An exposed tryptophan sits at the middle of this site, with greasy residues around it and basic residues at the edges. It belongs to the target, a pyridoxamine 5'-phosphate oxidase N-terminal domain-containing protein from Acidimicrobiales. The binder is a 90-residue minibinder. Nothing described here has been made or tested: the structures are models, and every statement about binding is a prediction.

Target sequence: MSRRGSIAMSDAEVSDFLLGRHVLNVATVRPSGRIDLVAMWYGFVGGDVAFWTYGKSQKIRNLLRNPNLTGLVESGESYAELRGVQLVGRGVVVDDPEYVRAVGESVYERYTGPLTDAARQSLSGMGAKRFAVRVDVETVVSWDHSKLGGRY
Starting binder sequence: DVDLDPGKSSAELLAELLEAYPEVREAVERFLREQAEKYGVDADNYEAIVNAYPDDDDPSRLIVEMDFLFDPGSPNALMTDLEEEVDRDR

The two are predicted to dock like this:
Amino acid sequence: MSRRGSIAMSDAEVSDFLLGRHVLNVATVRPSGRIDLVAMWYGFVGGDVAFWTYGKSQKIRNLLRNPNLTGLVESGESYAELRGVQLVGRGVVVDDPEYVRAVGESVYERYTGPLTDAARQSLSGMGAKRFAVRVDVETVVSWDHSKLGGRY
Amino acid sequence: DVDLDPGKSSAELLAELLEAYPEVREAVERFLREQAEKYGVDADNYEAIVNAYPDDDDPSRLIVEMDFLFDPGSPNALMTDLEEEVDRDR
């Protein structure tokens, strides 16, 4: 009975999990083939997972040459509590100022709270040098160890 | 001299960077004071996301990208950022 699908999250459970206050680990590929792995605060625009980052960063350079991206969000301190979602797909670099602002605002609100005038000013300053990355998901892999039923 | 283990938390990585590189510590301390003066945030109350990696063009240089979230949970909370470059082993 211990099939991989027996501990996988449903689509609704994946969506609910990703709405939590987690860090997105992002893997991208350098031109050399080396993998960069970085931590990101992330948000949602139009239902898509997105993050924003310095436009001249290595991860942006990587994605502009090779859009392959794997994201990972995980949580849990004990084996029975482990949960995770792996997002396999592509990172689409977006430099449209309105999209960049929307991502920055989503990130701010998810981790901090409602926007204020001071927050908008600071986000505008950050956004001036940033690009956004929309995660276009092709495959989701997930696990929720609470579904193991105490088998470990 | 800083271990770039991807399993390391941002707090651990920042602490190690500040210990290893006086120029990063000085820049971060100045930055934190400047944010407190400009925006009225508490310079000692923040969360951070920190990423450090070798420069693709010059691997002896370390790129440090830092996002700060000041006064989380407060109506005065503020997100801002700082980038630094240092010689990795010098």

The tryptophan is W41 of the target. In the starting model, the binder meets it with I49, D67, L69 and M79. M79 also reaches the target's V107, Y108 and M126. Around this core, binder acids face target bases: E47 pairs with R21, D56 with R30 and R61, D57 with R61, E65 with K59, D67 and D81 with R130, and E83 with K129. Each variant below is built on the parent, the best design so far.

The first variant is D56W/M79F/E83L, with one mutation in an acidic loop and two on the third strand. Predicted affinity after these mutations stands level with that of the parent, which stays. D56 gives up its salt bridges to R30 and R61, and W56 packs on Q58 and R61 instead. F79 keeps M79's neighbors and adds L123. L83 still packs on Y54 but loses the charge pair with K129. Perhaps the added aromatic contact offsets the lost charge pairs.

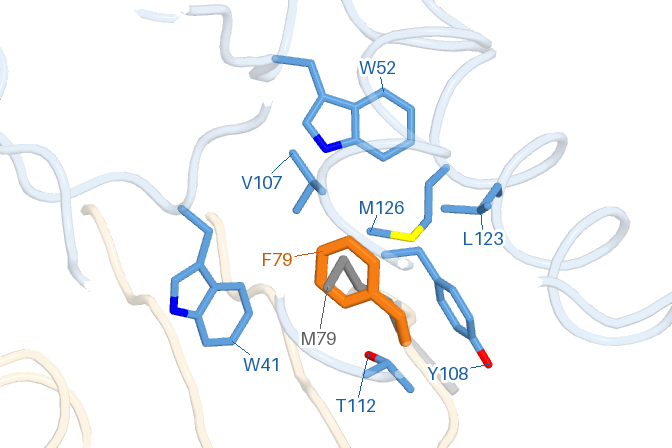
M79F at the target's W41, V107, Y108, L123 and M126, with the old side chain in gray, the new one in orange and the target's residues in blue. Dashes in these pictures mark polar contacts in a single prediction; the text goes by what most predictions agree on, which may be fewer bonds.

Next is E47K/E65L/A77S, on the first strand, the second strand and a loop. It seems that this variant binds the target far less strongly than the parent, as predicted, and the parent stays. E47 pairs with R21, E65 pairs with K59, and A77 packs on T112 while its backbone hydrogen-bonds to Y108. The model finds no trustworthy placement for the variant, so its new contacts can't be read. A likely problem is K47, which would put a positive charge near the positive R21.

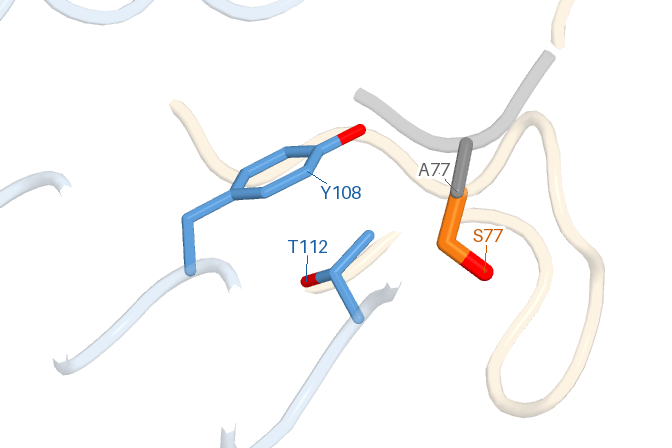
A77S beside the target's Y108 and T112.

E47V/P54D/L69A changes two positions on the first strand and one on the second. For this variant, the predicted strength of binding shrinks by a wide margin, and the parent is kept. In the parent, E47 holds R21, the backbone of P54 hydrogen-bonds to R30, and L69 packs on W41, Y111 and T112. The variant's pose is too uncertain to show what replaces them. Uncharged V47 cannot pair with R21, which probably contributes.

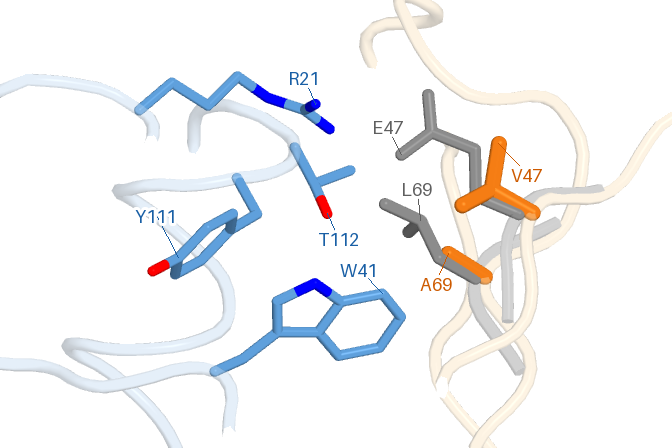
L69A and E47V laid onto the earlier design's pose, near the target's R21, W41, Y111 and T112.

E65R/A77Q/L78M follows. Judged against the parent, the variant's predicted hold on the target is much looser, and the parent stays. E65 is the partner of K59, A77 sits against T112, and L78 packs on S122. Again no reliable pose emerges. R65 would set positive against positive at K59, a plausible source of trouble, though the other two mutations are not separated from it.

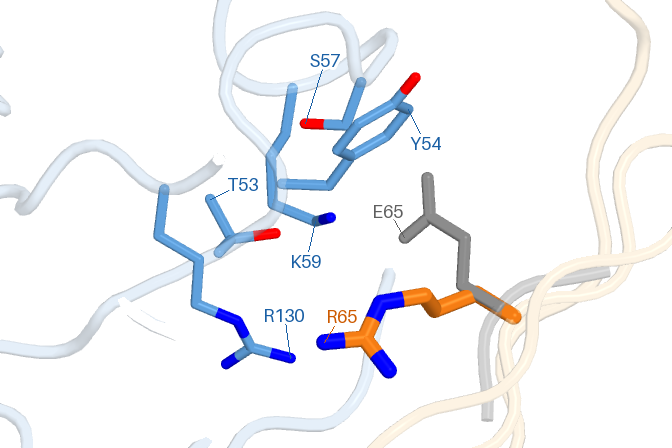
E65R laid onto the earlier design's pose, near the target's T53, Y54, S57, K59 and R130.

A48E/E65G/D67E works along the first and second strands. Predicted affinity after these mutations stands far below that of the parent, which is retained. A48 only grazes W41, E65 pairs with K59, and D67 packs on W41 while pairing with R130. D67E keeps the charge with a longer side chain, whereas G65 has no side chain to answer K59. That loss may matter, but the variant has no dependable pose to check it against.

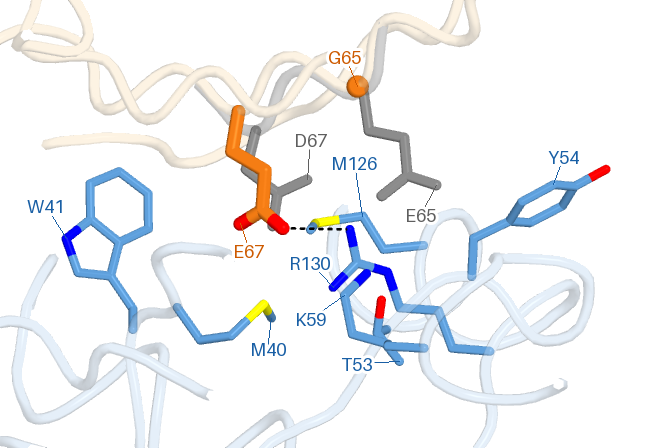
D67E and E65G near the target's W41, K59, M126 and R130.

E47D/L78Q/D81Y touches the first and third strands. It seems that this variant binds the target less strongly than the parent, by prediction, so the parent stays. D47 keeps the salt bridge with R21. Q78 trades L78's packing on S122 for a hydrogen bond to the same residue. Y81 drops the contacts with M126 and R130 and packs on Y54. Nearby, M79 loses its backbone hydrogen bond to S122, while I49 gains M40 and G73 gains a backbone-to-backbone hydrogen bond with T112. Polar Q78 may suit its spot less well than a greasy residue.

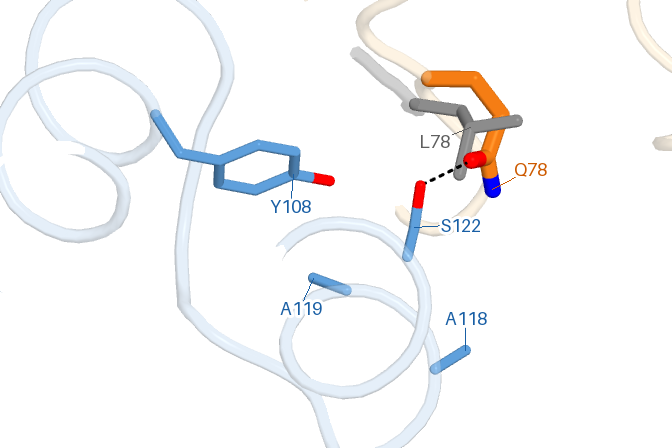
L78Q near the target's Y108, A118, A119 and S122.

K8L/L69A/E83R combines a loop position without steady contact and two strand positions. For this variant, the predicted strength of binding shrinks sharply, and the parent remains. A69 keeps W41 but loses Y111 and T112. R83 still packs on Y54 but no longer pairs with K129. The whole pose shifts, and P6 leaves L37, I49 leaves V23 and D67 leaves W41. One likely factor is R83, a positive charge where the parent has a negative one facing K129.

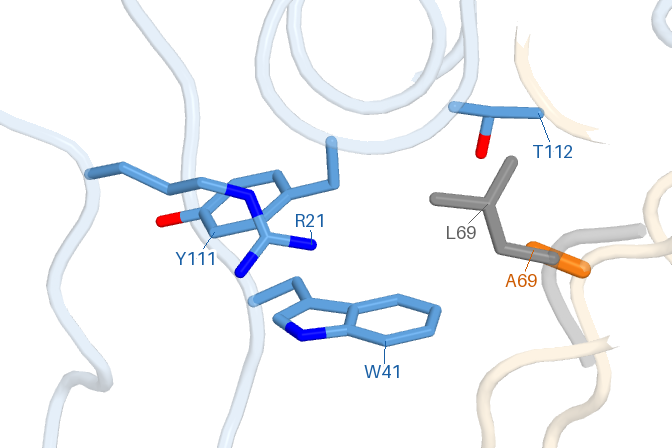
L69A near the target's W41, Y111 and T112.

A77G/L78I/D81G places three mutations around the third strand. Judged against the parent, the variant's predicted hold on the target is firmer, so it becomes the new parent. G77 keeps the backbone hydrogen bond to Y108 but loses packing on T112. I78 packs on A118 as well as S122. G81 gives up the salt bridge with R130 and most contact with M126. Elsewhere Y39 now packs on S122, while P6 leaves L37. The extra greasy contact of I78 may help, but the three mutations arrive together and none can be credited alone.

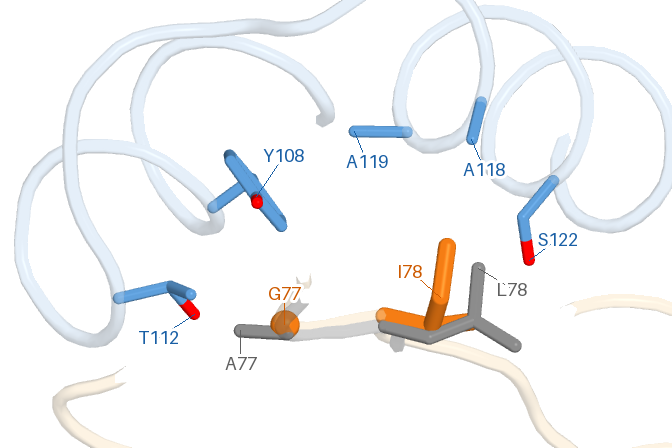
L78I and A77G near the target's Y108, T112, A118 and S122.

On this new parent, Y39M/F68L/P75H alters a helix, a strand and a loop. Predicted affinity after these mutations stands far below that of the parent, which stays. Y39 packs on A118 and S122, while M39 hardly meets S122. F68 and P75 make only marginal contacts, with W41 and T116, and their replacements do the same. Losing the aromatic ring at position 39 may hurt, yet the contacts do not account for so large a drop.

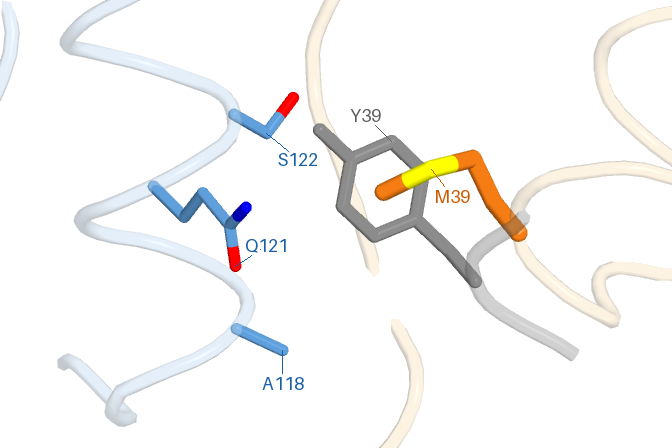
Y39M near the target's A118, Q121 and S122.

K38T/N51M/D56K spans the second helix, the first strand and the acidic loop. It seems that this variant binds the target far less strongly than the parent, again as a prediction, and the parent is kept. K38 lies near Q121. N51 packs on V38, and its side chain hydrogen-bonds to the backbone of A39. D56 packs on Q58 and pairs with R30. The variant's pose cannot be trusted, but K56 would bring a positive charge toward R30, which is probably unfavorable.

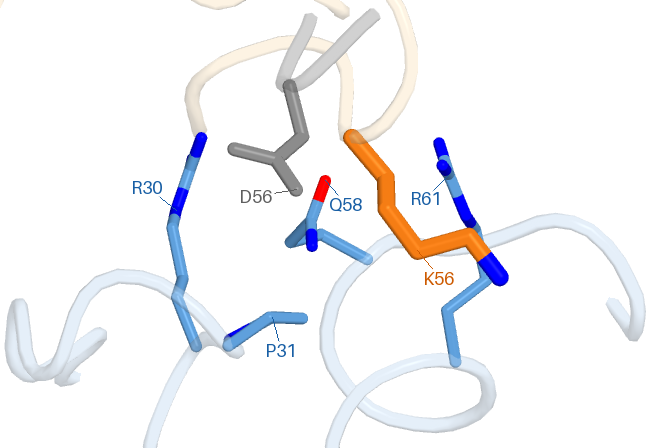
D56K laid onto the earlier design's pose, near the target's R30, P31, Q58 and R61.

I49L/L69A/E84M changes two residues facing the core and one at the far end of the third strand. For this variant, the predicted strength of binding grows, and it becomes the parent. L49 lets go of V23 but packs on M40 along with A39 and W41. A69 keeps W41 and T112 and loses Y111. M84, like E84, has no steady contact. G73 gains a backbone-to-backbone hydrogen bond with T112. The contacts are exchanged more than added, so they do not show which mutation matters.

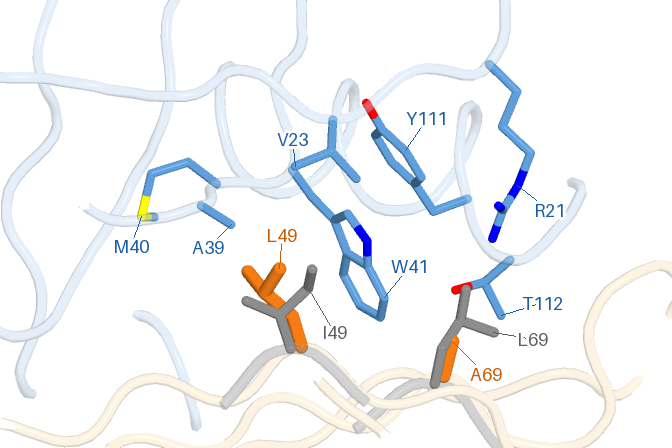
I49L and L69A near the target's V23, A39, M40, W41, Y111 and T112.

Y39F/N51W/T80W brings in three aromatic side chains. Judged against the parent, the variant's predicted hold on the target is far looser, and the parent stays. F39 packs on A118 instead of S122. W51 packs on V38 and M40 and keeps a side-chain hydrogen bond to the backbone of A39. W80 packs on S122, G125 and M126, where T80 makes only light contact. Y53 gains S57, and M79 gains T112 and a backbone hydrogen bond to Y108. Against that, P54 loses its backbone hydrogen bond to R30 and A69 loses T112. Counting contacts would not foretell this result; the bulk of two new tryptophans may be part of it.

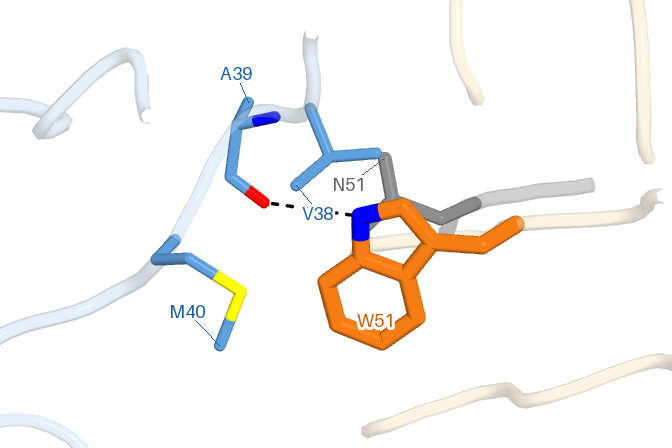
N51W near the target's V38, A39 and M40.

D56W/I78R/M79V returns to the loop and the third strand. Predicted affinity after these mutations stands below that of the parent, which is retained. W56 packs on P31, Q58 and R61 but loses the salt bridge with R30. R78 packs on S122, and its side chain hydrogen-bonds to the backbone of A118. V79 keeps Y108, L123, M126 and the backbone hydrogen bond to S122, but loses W41 and V107. P72 gains T112 and P75 a backbone hydrogen bond to T116, while Y39 leaves S122 and D67 leaves W41. The smaller V79 covers less of the greasy core, a likely contributor.

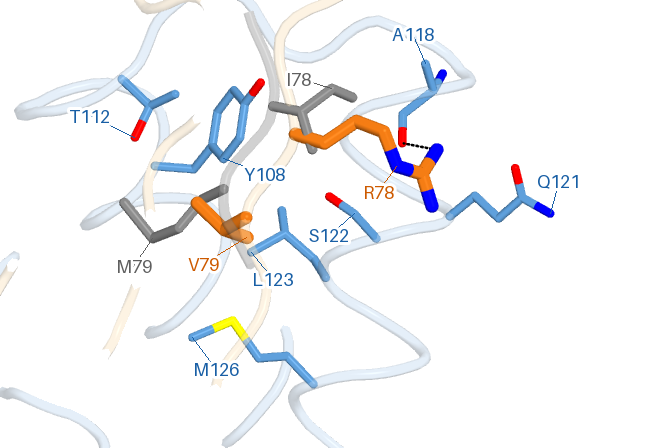
M79V and I78R near the target's Y108, A118, S122, L123 and M126.

D55Y/F70L/G81S tests three positions with only light contact. It seems that this variant binds the target about as strongly as the parent, by prediction, and the parent stays. Y55 still brushes R61 and L70 still brushes T112, while S81 now packs on M126. In the acidic loop, D56 loses its salt bridge with R30, and D57 switches from R61 to R30 and adds a hydrogen bond to S32. P72 also gains T112. The loop still pairs an acid with an arginine, which may help explain the even result.

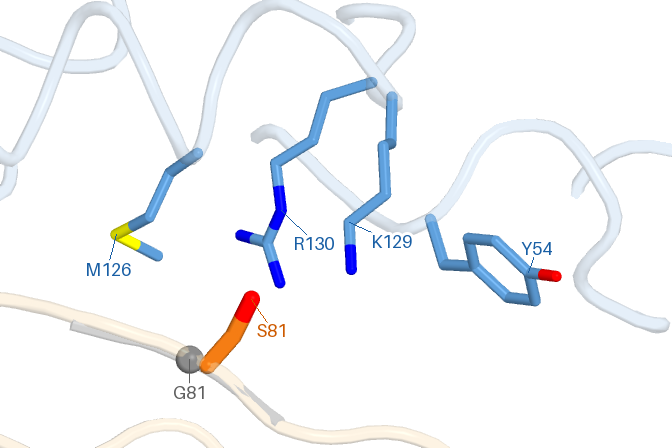
G81S near the target's Y54, M126, K129 and R130.

E65R/L82E/E83F sits on the second and third strands. For this variant, the predicted strength of binding shrinks greatly, and the parent remains. E65 pairs with K59, L82 has no steady contact, and E83 packs on Y54. No convincing pose is found. As before, R65 would face K59 with like charge, the most readily suspected fault, although the other mutations may share in it.

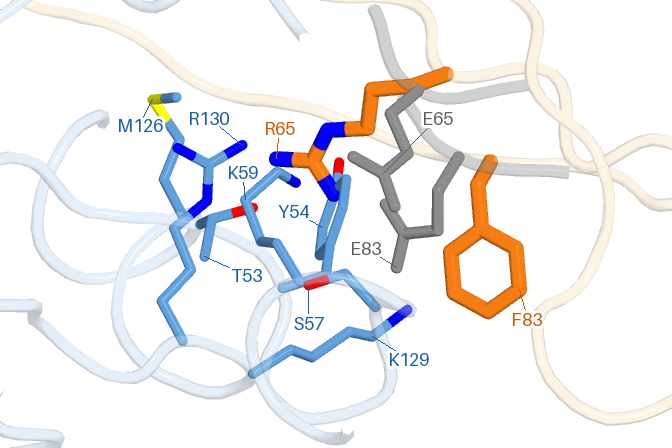
E65R and E83F laid onto the earlier design's pose, near the target's Y54, K59, K129 and R130.

E16R/L49V/N76G has one mutation at the core and two away from it. Judged against the parent, the variant's predicted hold on the target is neither firmer nor looser, and the parent stays. V49 keeps A39 and W41 but loses M40. Positions 16 and 76 have no steady contact before or after. Valine is smaller than leucine but still greasy, which probably suffices beside W41.

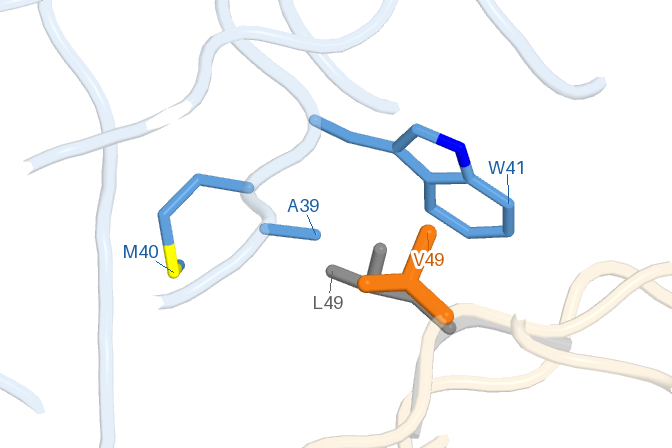
L49V near the target's A39, M40 and W41.

Y39L/M79L/L82I exchanges side chains on the second helix and third strand. Predicted affinity after these mutations stands far below that of the parent, which is kept. L39 loses Y39's packing on S122 and finds no steady contact. L79 keeps W41, Y108, M126 and the backbone hydrogen bond to S122, but loses V107 and L123. Position 82 touches nothing steadily in either design, and D67 leaves W41. The lost aromatic side chain at position 39 may contribute, as may the reduced reach at 79.

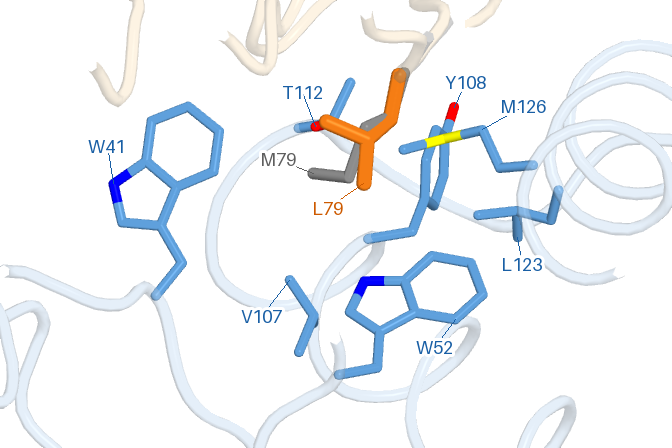
M79L near the target's W41, V107, Y108, L123 and M126.

M79D/G81Q/E83F puts three mutations on the third strand. It seems that this variant binds the target less strongly than the parent, as predicted, and the parent stays. D79 pairs with R130 but loses all of M79's contacts with W41, V107, Y108, L123, M126 and S122. Q81 packs on R130 and hydrogen-bonds to it, and F83 still packs on Y54. Y53 gains V38 and P75 gains a backbone hydrogen bond to T116, while Y39 leaves S122. A charged side chain probably suits this greasy pocket poorly, even with an arginine in reach.

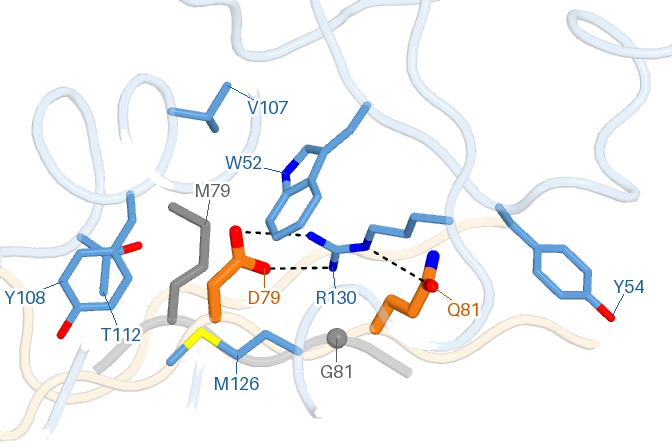
M79D and G81Q near the target's Y54, V107, Y108, M126 and R130.

The best design is therefore the I49L/L69A/E84M variant, which also carries A77G/L78I/D81G. It is predicted to bind more strongly than the starting design.

Final binder sequence: DVDLDPGKSSAELLAELLEAYPEVREAVERFLREQAEKYGVDADNYEALVNAYPDDDDPSRLIVEMDFAFDPGSPNGIMTGLEMEVDRDR

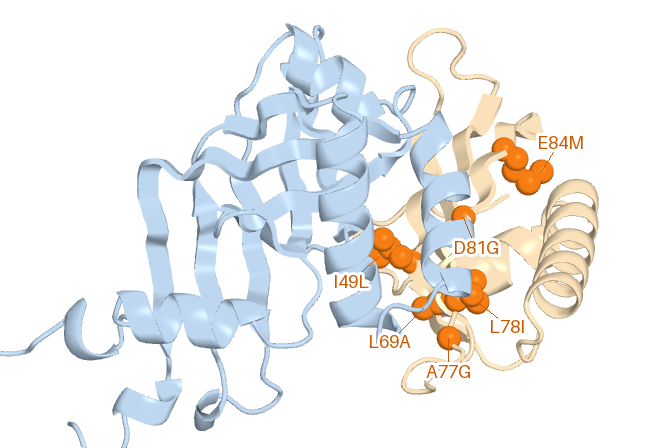
The whole final complex, with the target in pale blue, the binder in pale orange and the side chains that differ from the start as orange spheres.

What the predictions favor is a greasy center with an acidic rim. Beside W41, binder position 49 wants an aliphatic side chain: isoleucine, leucine and valine all appear in designs that hold up. Position 79 wants a long or broad greasy one. Methionine serves throughout and phenylalanine holds level, while valine, leucine and aspartate appear only in weaker variants. Alanine is acceptable at 69, and isoleucine at 78 sits in the best design, where glutamine, arginine and methionine come with losses.

At the rim, keep acids at 47 for R21 and at 65 for K59. Every variant that removes either acid is predicted to be far weaker, though always with other mutations alongside. Aspartates at 56 and 57 suit R30 and R61. Tryptophan at 56 is tolerated once, but lysine there belongs to a much weaker variant. D67, which serves both W41 and R130, is best left alone, since its one replacement comes with a large loss.

Y39 and N51 also look worth keeping, as each variant that changes them falls far behind. Small residues suit 77 and 81: glycine at both is in the best design, and serine at 81 holds level, though serine at 77 sits in a failing combination. Avoid positive charge facing R21, R30 or K59, charge in the pocket around position 79, and added bulk that merely increases contact. Most of these mutations were tried in groups, so each preference is a lead to test singly, not a settled rule.